# Tuning a minibinder's side chains against shikimate kinase

An arginine, long and positively charged, sits beside a patch of hydrophobic side chains on shikimate kinase from Clostridium. That surface was the target for a 66-residue helical minibinder. All structures and binding outcomes described here came from computation rather than experiment.

Target sequence: MKLLETNIVLIGMPGCGKTTIGKKLSEKIGVKFCDVDEYIVNYTKKSIGELFLKGEDYFRRIEREAIKELSKEYPQIIATGGGVVKDSRNINELKKNGTIIFINRPLENILSDINIKERPLLKEKPEKLYDIYKERYKLYKGYCNKEIINKNLYNCIDDICNYIKI

Starting binder: MKDFFELLAEFAENGKDMSDEELKEEYKFLTREAERFAKENGVDFSLLMFFVEEVFSLHKALKKEQ

The predicted pose of the binder on its target:
């Protein structure tokens, strides 16, 4: 049995299960867990919404700095924000000491959790949301070492452990 | 009264014609509407913000190409 020697980095859409999976992996493996957005909130004492209101560039600079600092420590499990992949510098830092797992929860399932099926836009023209997602999916897929489909949280955790061989 | 997804759809359609200042104000407006909608409906703010940011980034990219 191998001990974890590098980070497990979780990327994916908001609502894909990164934080829940990360916490459960942390418990199972016995290494610490860090959520990058929680780190940012604790460091800045501001909500993510407050930071976005100062401008996207402002938030993304803080996010990049947080990732650079957090990626220096290993082994741990790092759950990232959904937009981490928008800056390849984040990916480059995370890969130095970590393996990037794309948690793919189908957009249909993510949207169903928020109970917005009754909204006219989603019933009649859902393709706009899927078109918007399509470009982000390419980034997740292109940057990850392994894509794992999350249709069941516990199966997803088992798949990660099997891939990492722990 | 328009909800967040109606406002987002309008931004997706009309943002290509907005000035840089109009885009900045619309981004702030939609960020506030995303927070309100998330709180009122128990929805993940980050998911709503994903859509806002992607539409905003698209419109910014199109303006740079001109």
């Amino acid at each position: 049995m191998k001990l974890l020697e590098t980070n497990i980095v979780l990327i994916g859409m908001p609502g894909c299960g990164k934080t829940t999976i990360g916490k459960k992996l942390s418990e199972k493996i016995g290494v610490k867990f860090c959520d990058v957005d929680e780190y940012i909130v604790n460091y800045t004492k501001k909500s993510i919404g407050e930071l976005f209101l100062k401008g996207e560039d402002y938030f993304r600079r803080i996010e990049r700095e947080a990732i650079k600092e957090l990626s220096k420590e290993y082994p741990q499990i790092i759950a990232t924000g959904g937009g981490v992949v928008k800056d390849s510098r984040n990916i480059n830092e995370l890969k130095k000491n970590g393996t990037i797992i794309f948690i793919n929860r189908p957009l249909e399932n993510i949207l169903s959790d928020i109970n917005i099926k009754e909204r006219p836009l989603l019933k009649e023209k859902p393709e706009k949301l899927y078109d918007i997602y399509k470009e982000r999916y390419k980034l997740y897929k292109g940057y990850c070492n392994k894509e794992i489909i999350n249709k069941n949280l516990y199966n997803c955790i088992d798949d990660i452990c099997n891939y990492i061989k722990i | 009264m328009k909800d967040f997804f109606e406002l987002l759809a309008e931004f997706a359609e009309n943002g290509k014609d907005m000035s840089d200042e109009e885009l900045k104000e619309e981004y702030k407006f939609l960020t506030r509407e995303a927070e309100r909608f998330a709180k009122e409906n128990g929805v993940d703010f980050s998911l709503l913000m994903f859509f806002v940011e992607e539409v905003f980034s698209l419109h910014k990219a199109l303006k740079k190409e001109q």

The binder's third helix lay along the target's Met13, Pro14, Ile132 and Arg136, while its second helix met the target's Phe52, Leu53 and Arg119. Each round edited the best design so far and was judged against it.

## Round 1: E35D/F50Y/E53R

E35D/F50Y/E53R was predicted to be harmful. On helix 3, Tyr50 kept the target's Met13 and Pro14 but lost Ile132, Tyr133 and Arg136. Arg53 gave up a salt bridge to the target's Arg60, and Asp35 on helix 2 lost only glancing contacts. Either helix 3 edit could have been responsible.

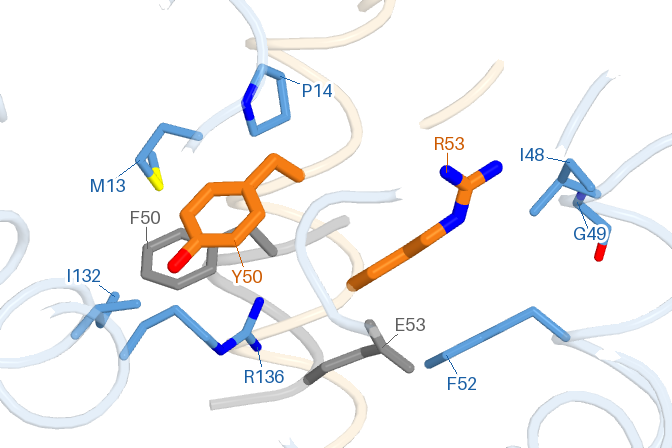
F50Y and E53R near the target's Met13, Phe52 and Arg136, with old side chains in gray, new ones in orange and target residues in blue. Here and below, any dashes link polar atoms that lie close in one sampled model; the text counts only contacts that most of the models share.

## Round 2: E54M

E54M underperformed in silico. Glu54, on helix 3, had formed a salt bridge with the target's Arg136. Methionine packed against the target's Leu129 and Ile132 instead, which apparently did not repay the lost charge pair in this design.

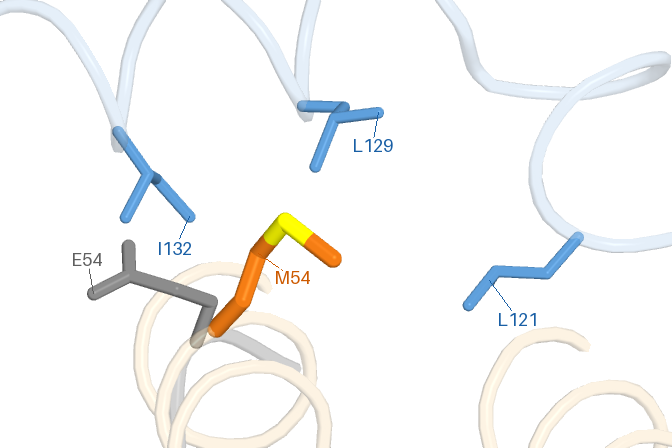
E54M near the target's Leu129 and Ile132, with the old binder laid onto the new pose.

## Round 3: E54K

E54K was predicted to be very harmful. Lysine still touched the target's Ile132, but the bridge to Arg136 disappeared. Bringing a positive charge toward that arginine plausibly cost more than merely removing a negative one.

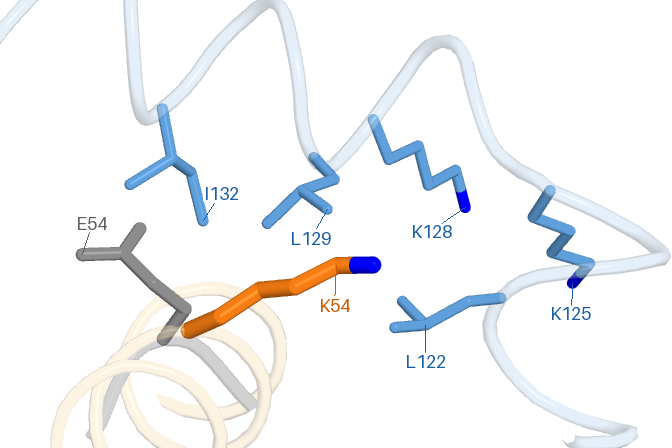
E54K near the target's Leu129 and Ile132, with the old binder laid onto the new pose.

## Round 4: V43I

V43I made little difference in silico and was not kept. In the loop before helix 3, both side chains rested on the target's Ile114, and the extra carbon found no new partner.

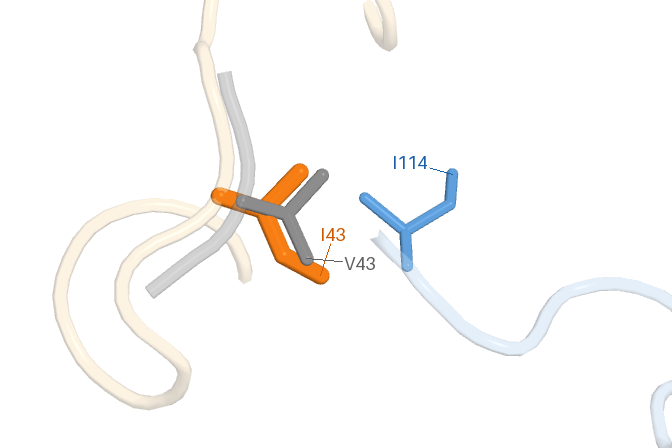
V43I beside the target's Ile114.

## Round 5: N41S/F51I

N41S/F51I underperformed badly in silico. Ser41, on helix 2, lost asparagine's hydrogen bond to the target's Arg119. On helix 3, Phe51 had packed against the target's Leu111, Leu129 and Ile132, whereas isoleucine only grazed Leu129. Both replacements probably lacked reach, though their costs could not be separated.

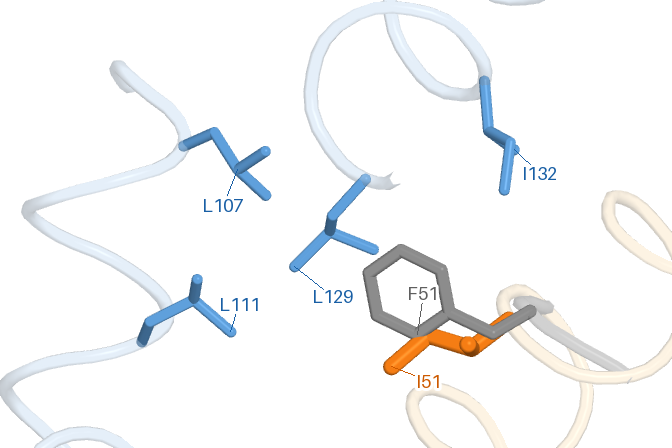
F51I among the target's Leu107, Leu111, Leu129 and Ile132.

## Round 6: A12Y

A12Y was predicted to be helpful and was carried forward. Ala12, on helix 1, had made no lasting contact. Tyrosine reached the target's Lys128 and Ile132, likely covering nonpolar surface that a methyl group had left exposed.

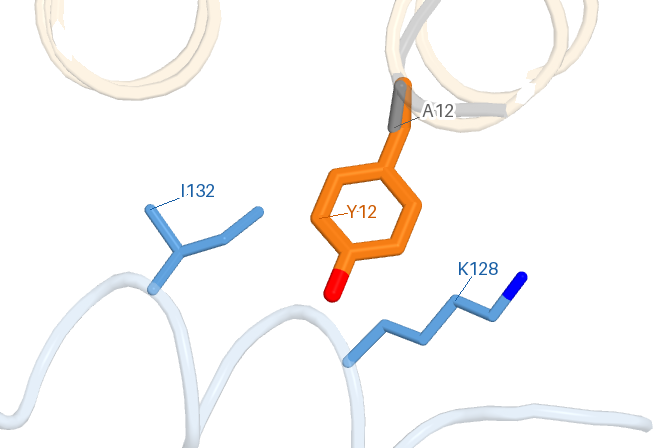
A12Y beside the target's Lys128 and Ile132.

## Round 7: E54D

E54D underperformed in silico. Aspartate kept the contact with the target's Ile132 and the bridge to Arg136, and added a bridge to Lys86. The contacts did not explain the decline.

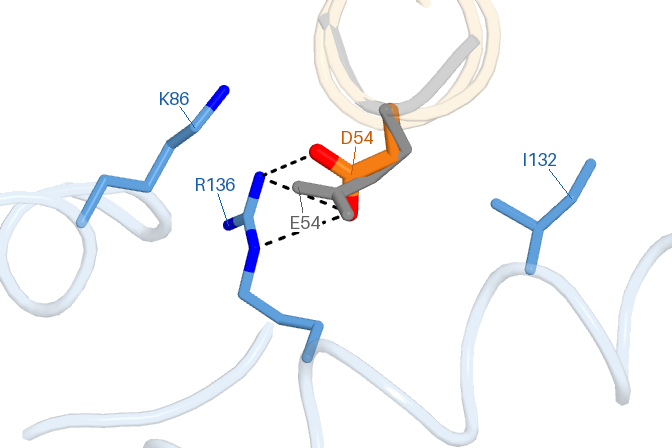
E54D with the target's Lys86, Ile132 and Arg136.

## Round 8: F50Y

On its own, F50Y was predicted to be harmful. The new hydroxyl hydrogen-bonded to the backbone of the target's Ile132, but the ring stopped packing against Pro14, Ile132 and Tyr133. Accommodating the hydroxyl may have pulled the ring from its seat.

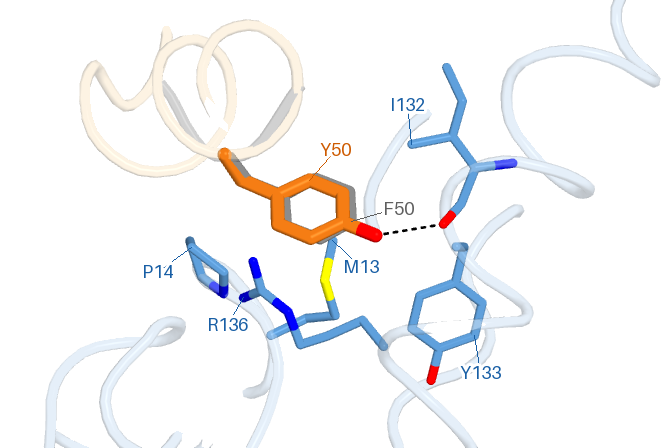
F50Y among the target's Met13, Pro14, Ile132, Tyr133 and Arg136.

## Round 9: F5L/Y12L/E54Y

F5L/Y12L/E54Y fell far behind in silico. The binder shifted, and Tyr54 traded the bridge to the target's Arg136 for backbone hydrogen bonds at Leu121 and Lys125. On helix 1, Leu12 lost the target's Lys128 and Ile132, while position 5 moved from Ile116 to Glu118. The new contacts apparently could not replace the old arrangement.

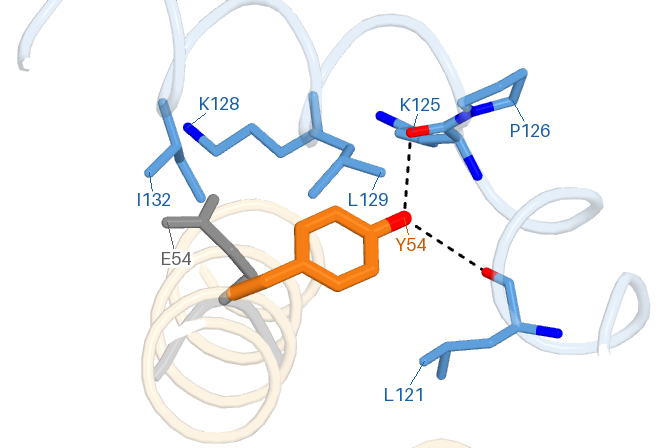
E54Y near the target's Leu121, Lys125 and Ile132, with the old binder laid onto the new pose.

## Round 10: A9F/F50S

A9F/F50S outperformed the best design so far in silico, and both edits were kept. On helix 1, Ala9 had touched only the target's Leu121, but phenylalanine also reached Leu122, Lys128, Leu129 and Ile132. Ser50 gave up much of the old ring's packing while hydrogen-bonding to the target's Tyr133. Filling the leucine-rich patch was a plausible source of the gain, but neither edit was tested alone.

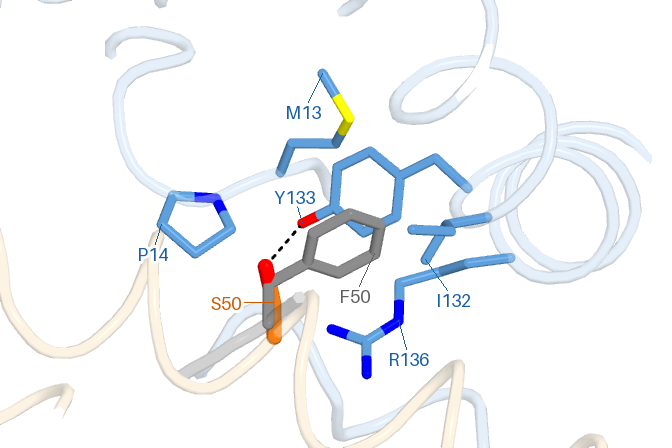
F50S near the target's Pro14, Tyr133 and Arg136.

## Round 11: T31L

T31L was predicted to be harmful. On helix 2, threonine had touched the target's Phe52 and Leu53, whereas leucine kept only Leu53. The binder's Tyr27 and Phe45 also lost contacts, suggesting that the larger side chain disturbed a close fit.

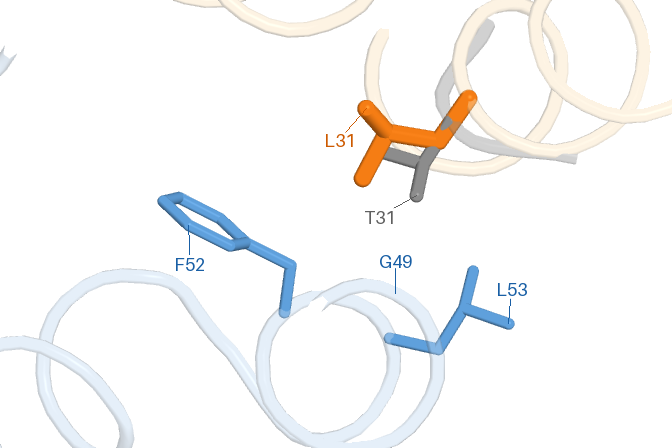
T31L beside the target's Phe52 and Leu53.

## Round 12: L8I/E13I/E54Q

L8I/E13I/E54Q underperformed severely in silico, and the binder could not be placed reliably. Previously, Leu8 on helix 1 had touched the target's Ile132, nearby Glu13 had paired with its Lys128, and Glu54 with its Lys86 and Arg136. Removing both charges may have mattered, but no new contacts could be trusted.

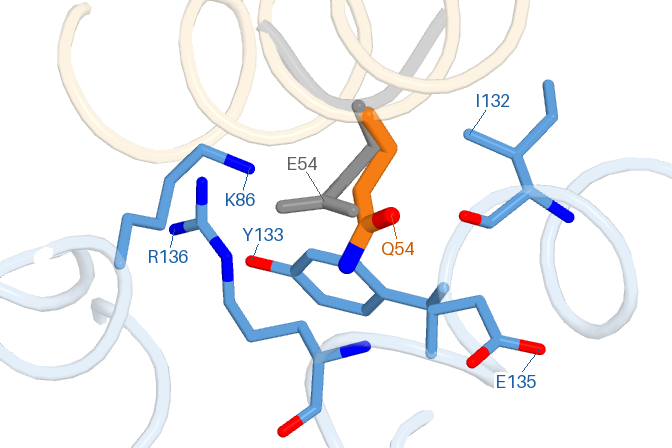
E54Q near the target's Lys86 and Arg136, with the variant laid onto the earlier design's pose.

## Round 13: F37I

F37I was predicted to be harmful. Phe37, on helix 2, had lain against the target's Arg119, as flat rings often do with arginine. Isoleucine lost that contact, and the binder's Asn41 lost its hydrogen bond there too, so the ring may have helped position the arginine.

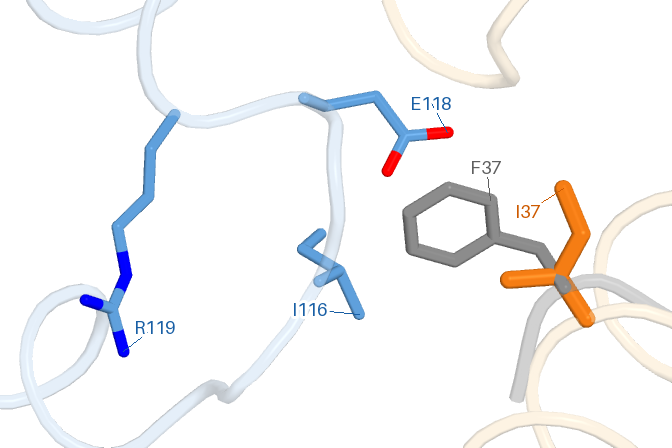
F37I near the target's Ile116, Glu118 and Arg119.

## Round 14: N41Q/S50L/F56L

N41Q/S50L/F56L was predicted to be harmless, but brought no gain and was dropped. Gln41 preserved the hydrogen bond to the target's Arg119. Leu50 exchanged the target's Pro14 and Tyr133 for Met13 and Arg136, while position 56 on helix 3 still only brushed the target's Glu56.

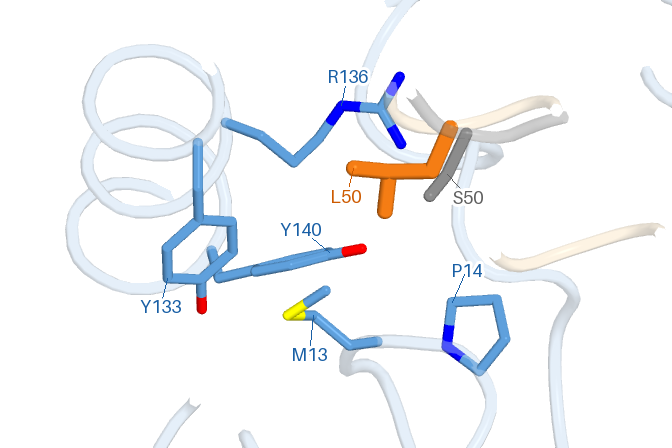
S50L among the target's Met13, Pro14, Tyr133 and Arg136.

## Round 15: Y27F/E54M/F56Y

Y27F/E54M/F56Y outperformed the best design so far in silico and replaced it. Phe27, on helix 2, added contact with the target's Phe52, and Tyr56 settled against the target's Glu56. Met54 lost two salt bridges but packed against the target's Met13, Ile132, Tyr133 and Arg136, while the binder's Glu53 now paired with both Lys86 and Arg136.

E54M alone had underperformed in round 2. Since then, Ser50 had perhaps opened room for methionine, and Glu53 had gained its bridge to the target's Arg136. The two accompanying edits could equally have supplied the improvement.

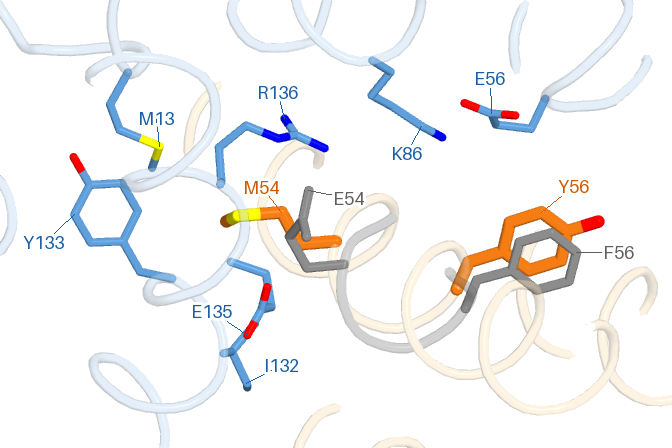
E54M and F56Y with the target's Met13, Glu56, Ile132 and Arg136.

## Round 16: R36K

R36K was predicted to be harmless and was not adopted. This helix 2 position kept its positive charge, and neither side chain engaged the target consistently.

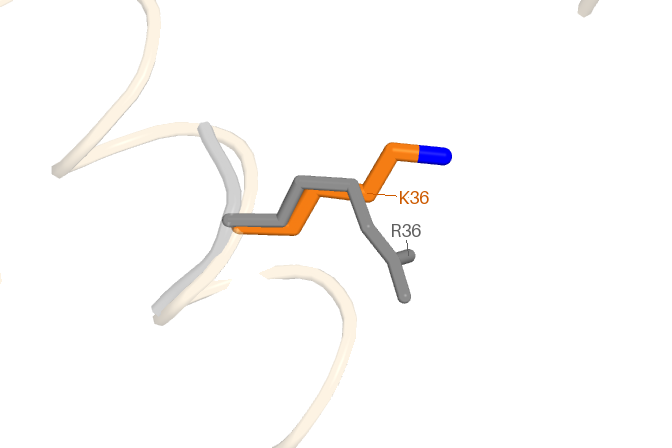
R36K, with no target residue close enough to be drawn.

## Round 17: F9Y

F9Y performed about equally in silico, so phenylalanine stayed. Tyrosine retained the target's Lys128 and Leu129 but lost Leu121, Leu122 and Ile132. The contacts did not reveal why this cost so little.

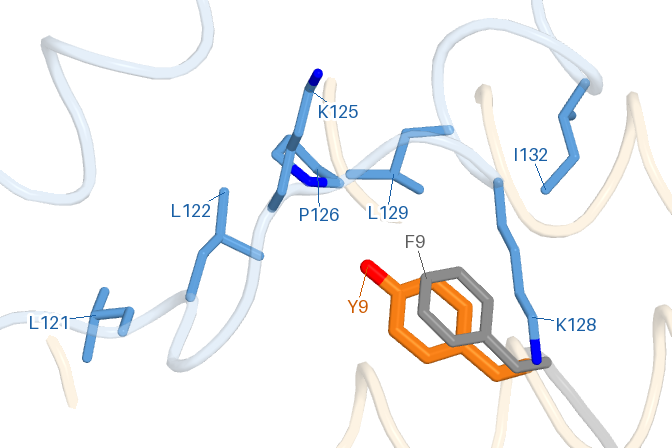
F9Y near the target's Leu121, Lys128, Leu129 and Ile132.

## Round 18: D44S/L47Y/E53V

D44S/L47Y/E53V was predicted to be very harmful, leaving no trustworthy pose. Valine removed the carboxylate that had bridged the target's Arg60, Lys86 and Arg136. Tyrosine added bulk where Leu47, on helix 3, had met the target's Ile110, while the loop residue Asp44 had only skimmed Pro14 and Gly15. The lost charge was a likely but unproven cause.

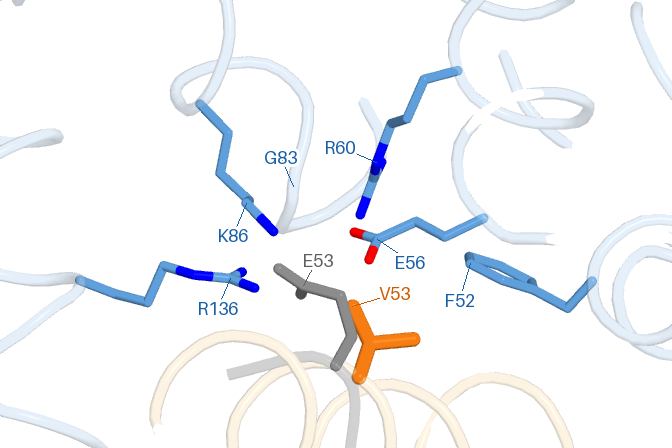
E53V near the target's Arg60, Lys86 and Arg136.

## Round 19: F45Y/L47T/F51L

F45Y/L47T/F51L, all on helix 3, underperformed in silico. Tyr45 stayed on the target's Gly49, and Thr47 exchanged Ile110 for Ile114. Phe51 had packed against the target's Met13, Leu107, Leu111, Leu129 and Ile132, but leucine only grazed the last two. As in round 5, a smaller side chain seemed to leave this pocket underfilled.

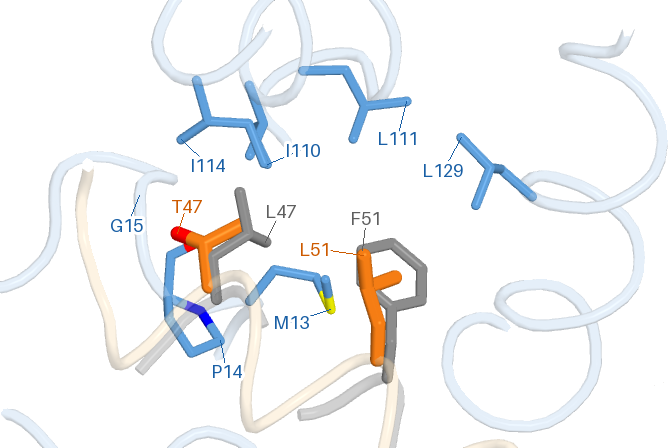
F51L and L47T near the target's Met13, Ile110, Ile114 and Leu129.

## What the target wanted

The best design overall came from round 15 and carried A9F/A12Y/Y27F/F50S/E54M/F56Y. It far outperformed the starting binder in silico, with a confidently predicted interface.

Final binder: MKDFFELLFEFYENGKDMSDEELKEEFKFLTREAERFAKENGVDFSLLMSFVEMVYSLHKALKKEQ

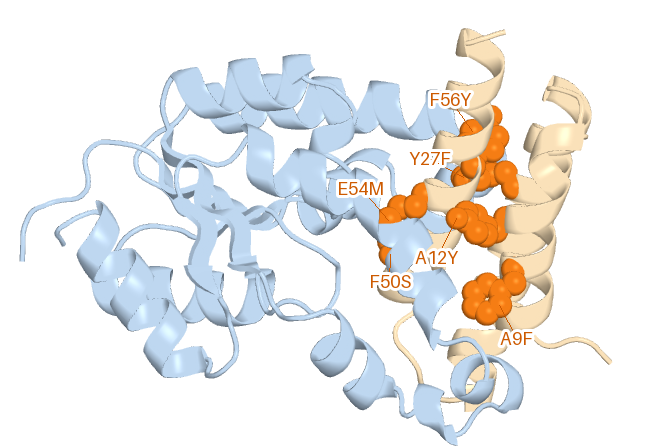
The final complex, with the target in pale blue, the binder in pale orange and side chains that differ from the start as orange spheres.

The predictions favored aromatic rings at binder positions 9, 12 and 51, covering the hydrophobic surface around the target's Leu129 and Ile132. Of these, only Tyr12 showed a gain in isolation. They also favored Phe37 and a side-chain amide at position 41 beside the target's Arg119, and threonine over leucine at position 31. Phe27 and Tyr56 accompanied a gain near the target's Phe52 and Glu56.

The target's Arg60, Lys86 and Arg136 appeared to call for an acidic partner, supplied in the final binder by Glu53, while the binder's Glu13 paired with Lys128. Position 54 depended on context: glutamate fared best at first, and methionine was accepted later, with serine at 50 and Glu53 bridging Arg136.

The predictions argued against lysine or aspartate at 54, tyrosine at 50 and isoleucine at 37. Designs that removed the acid at 53 or the ring at 51 also fared worse, although those edits always came with others.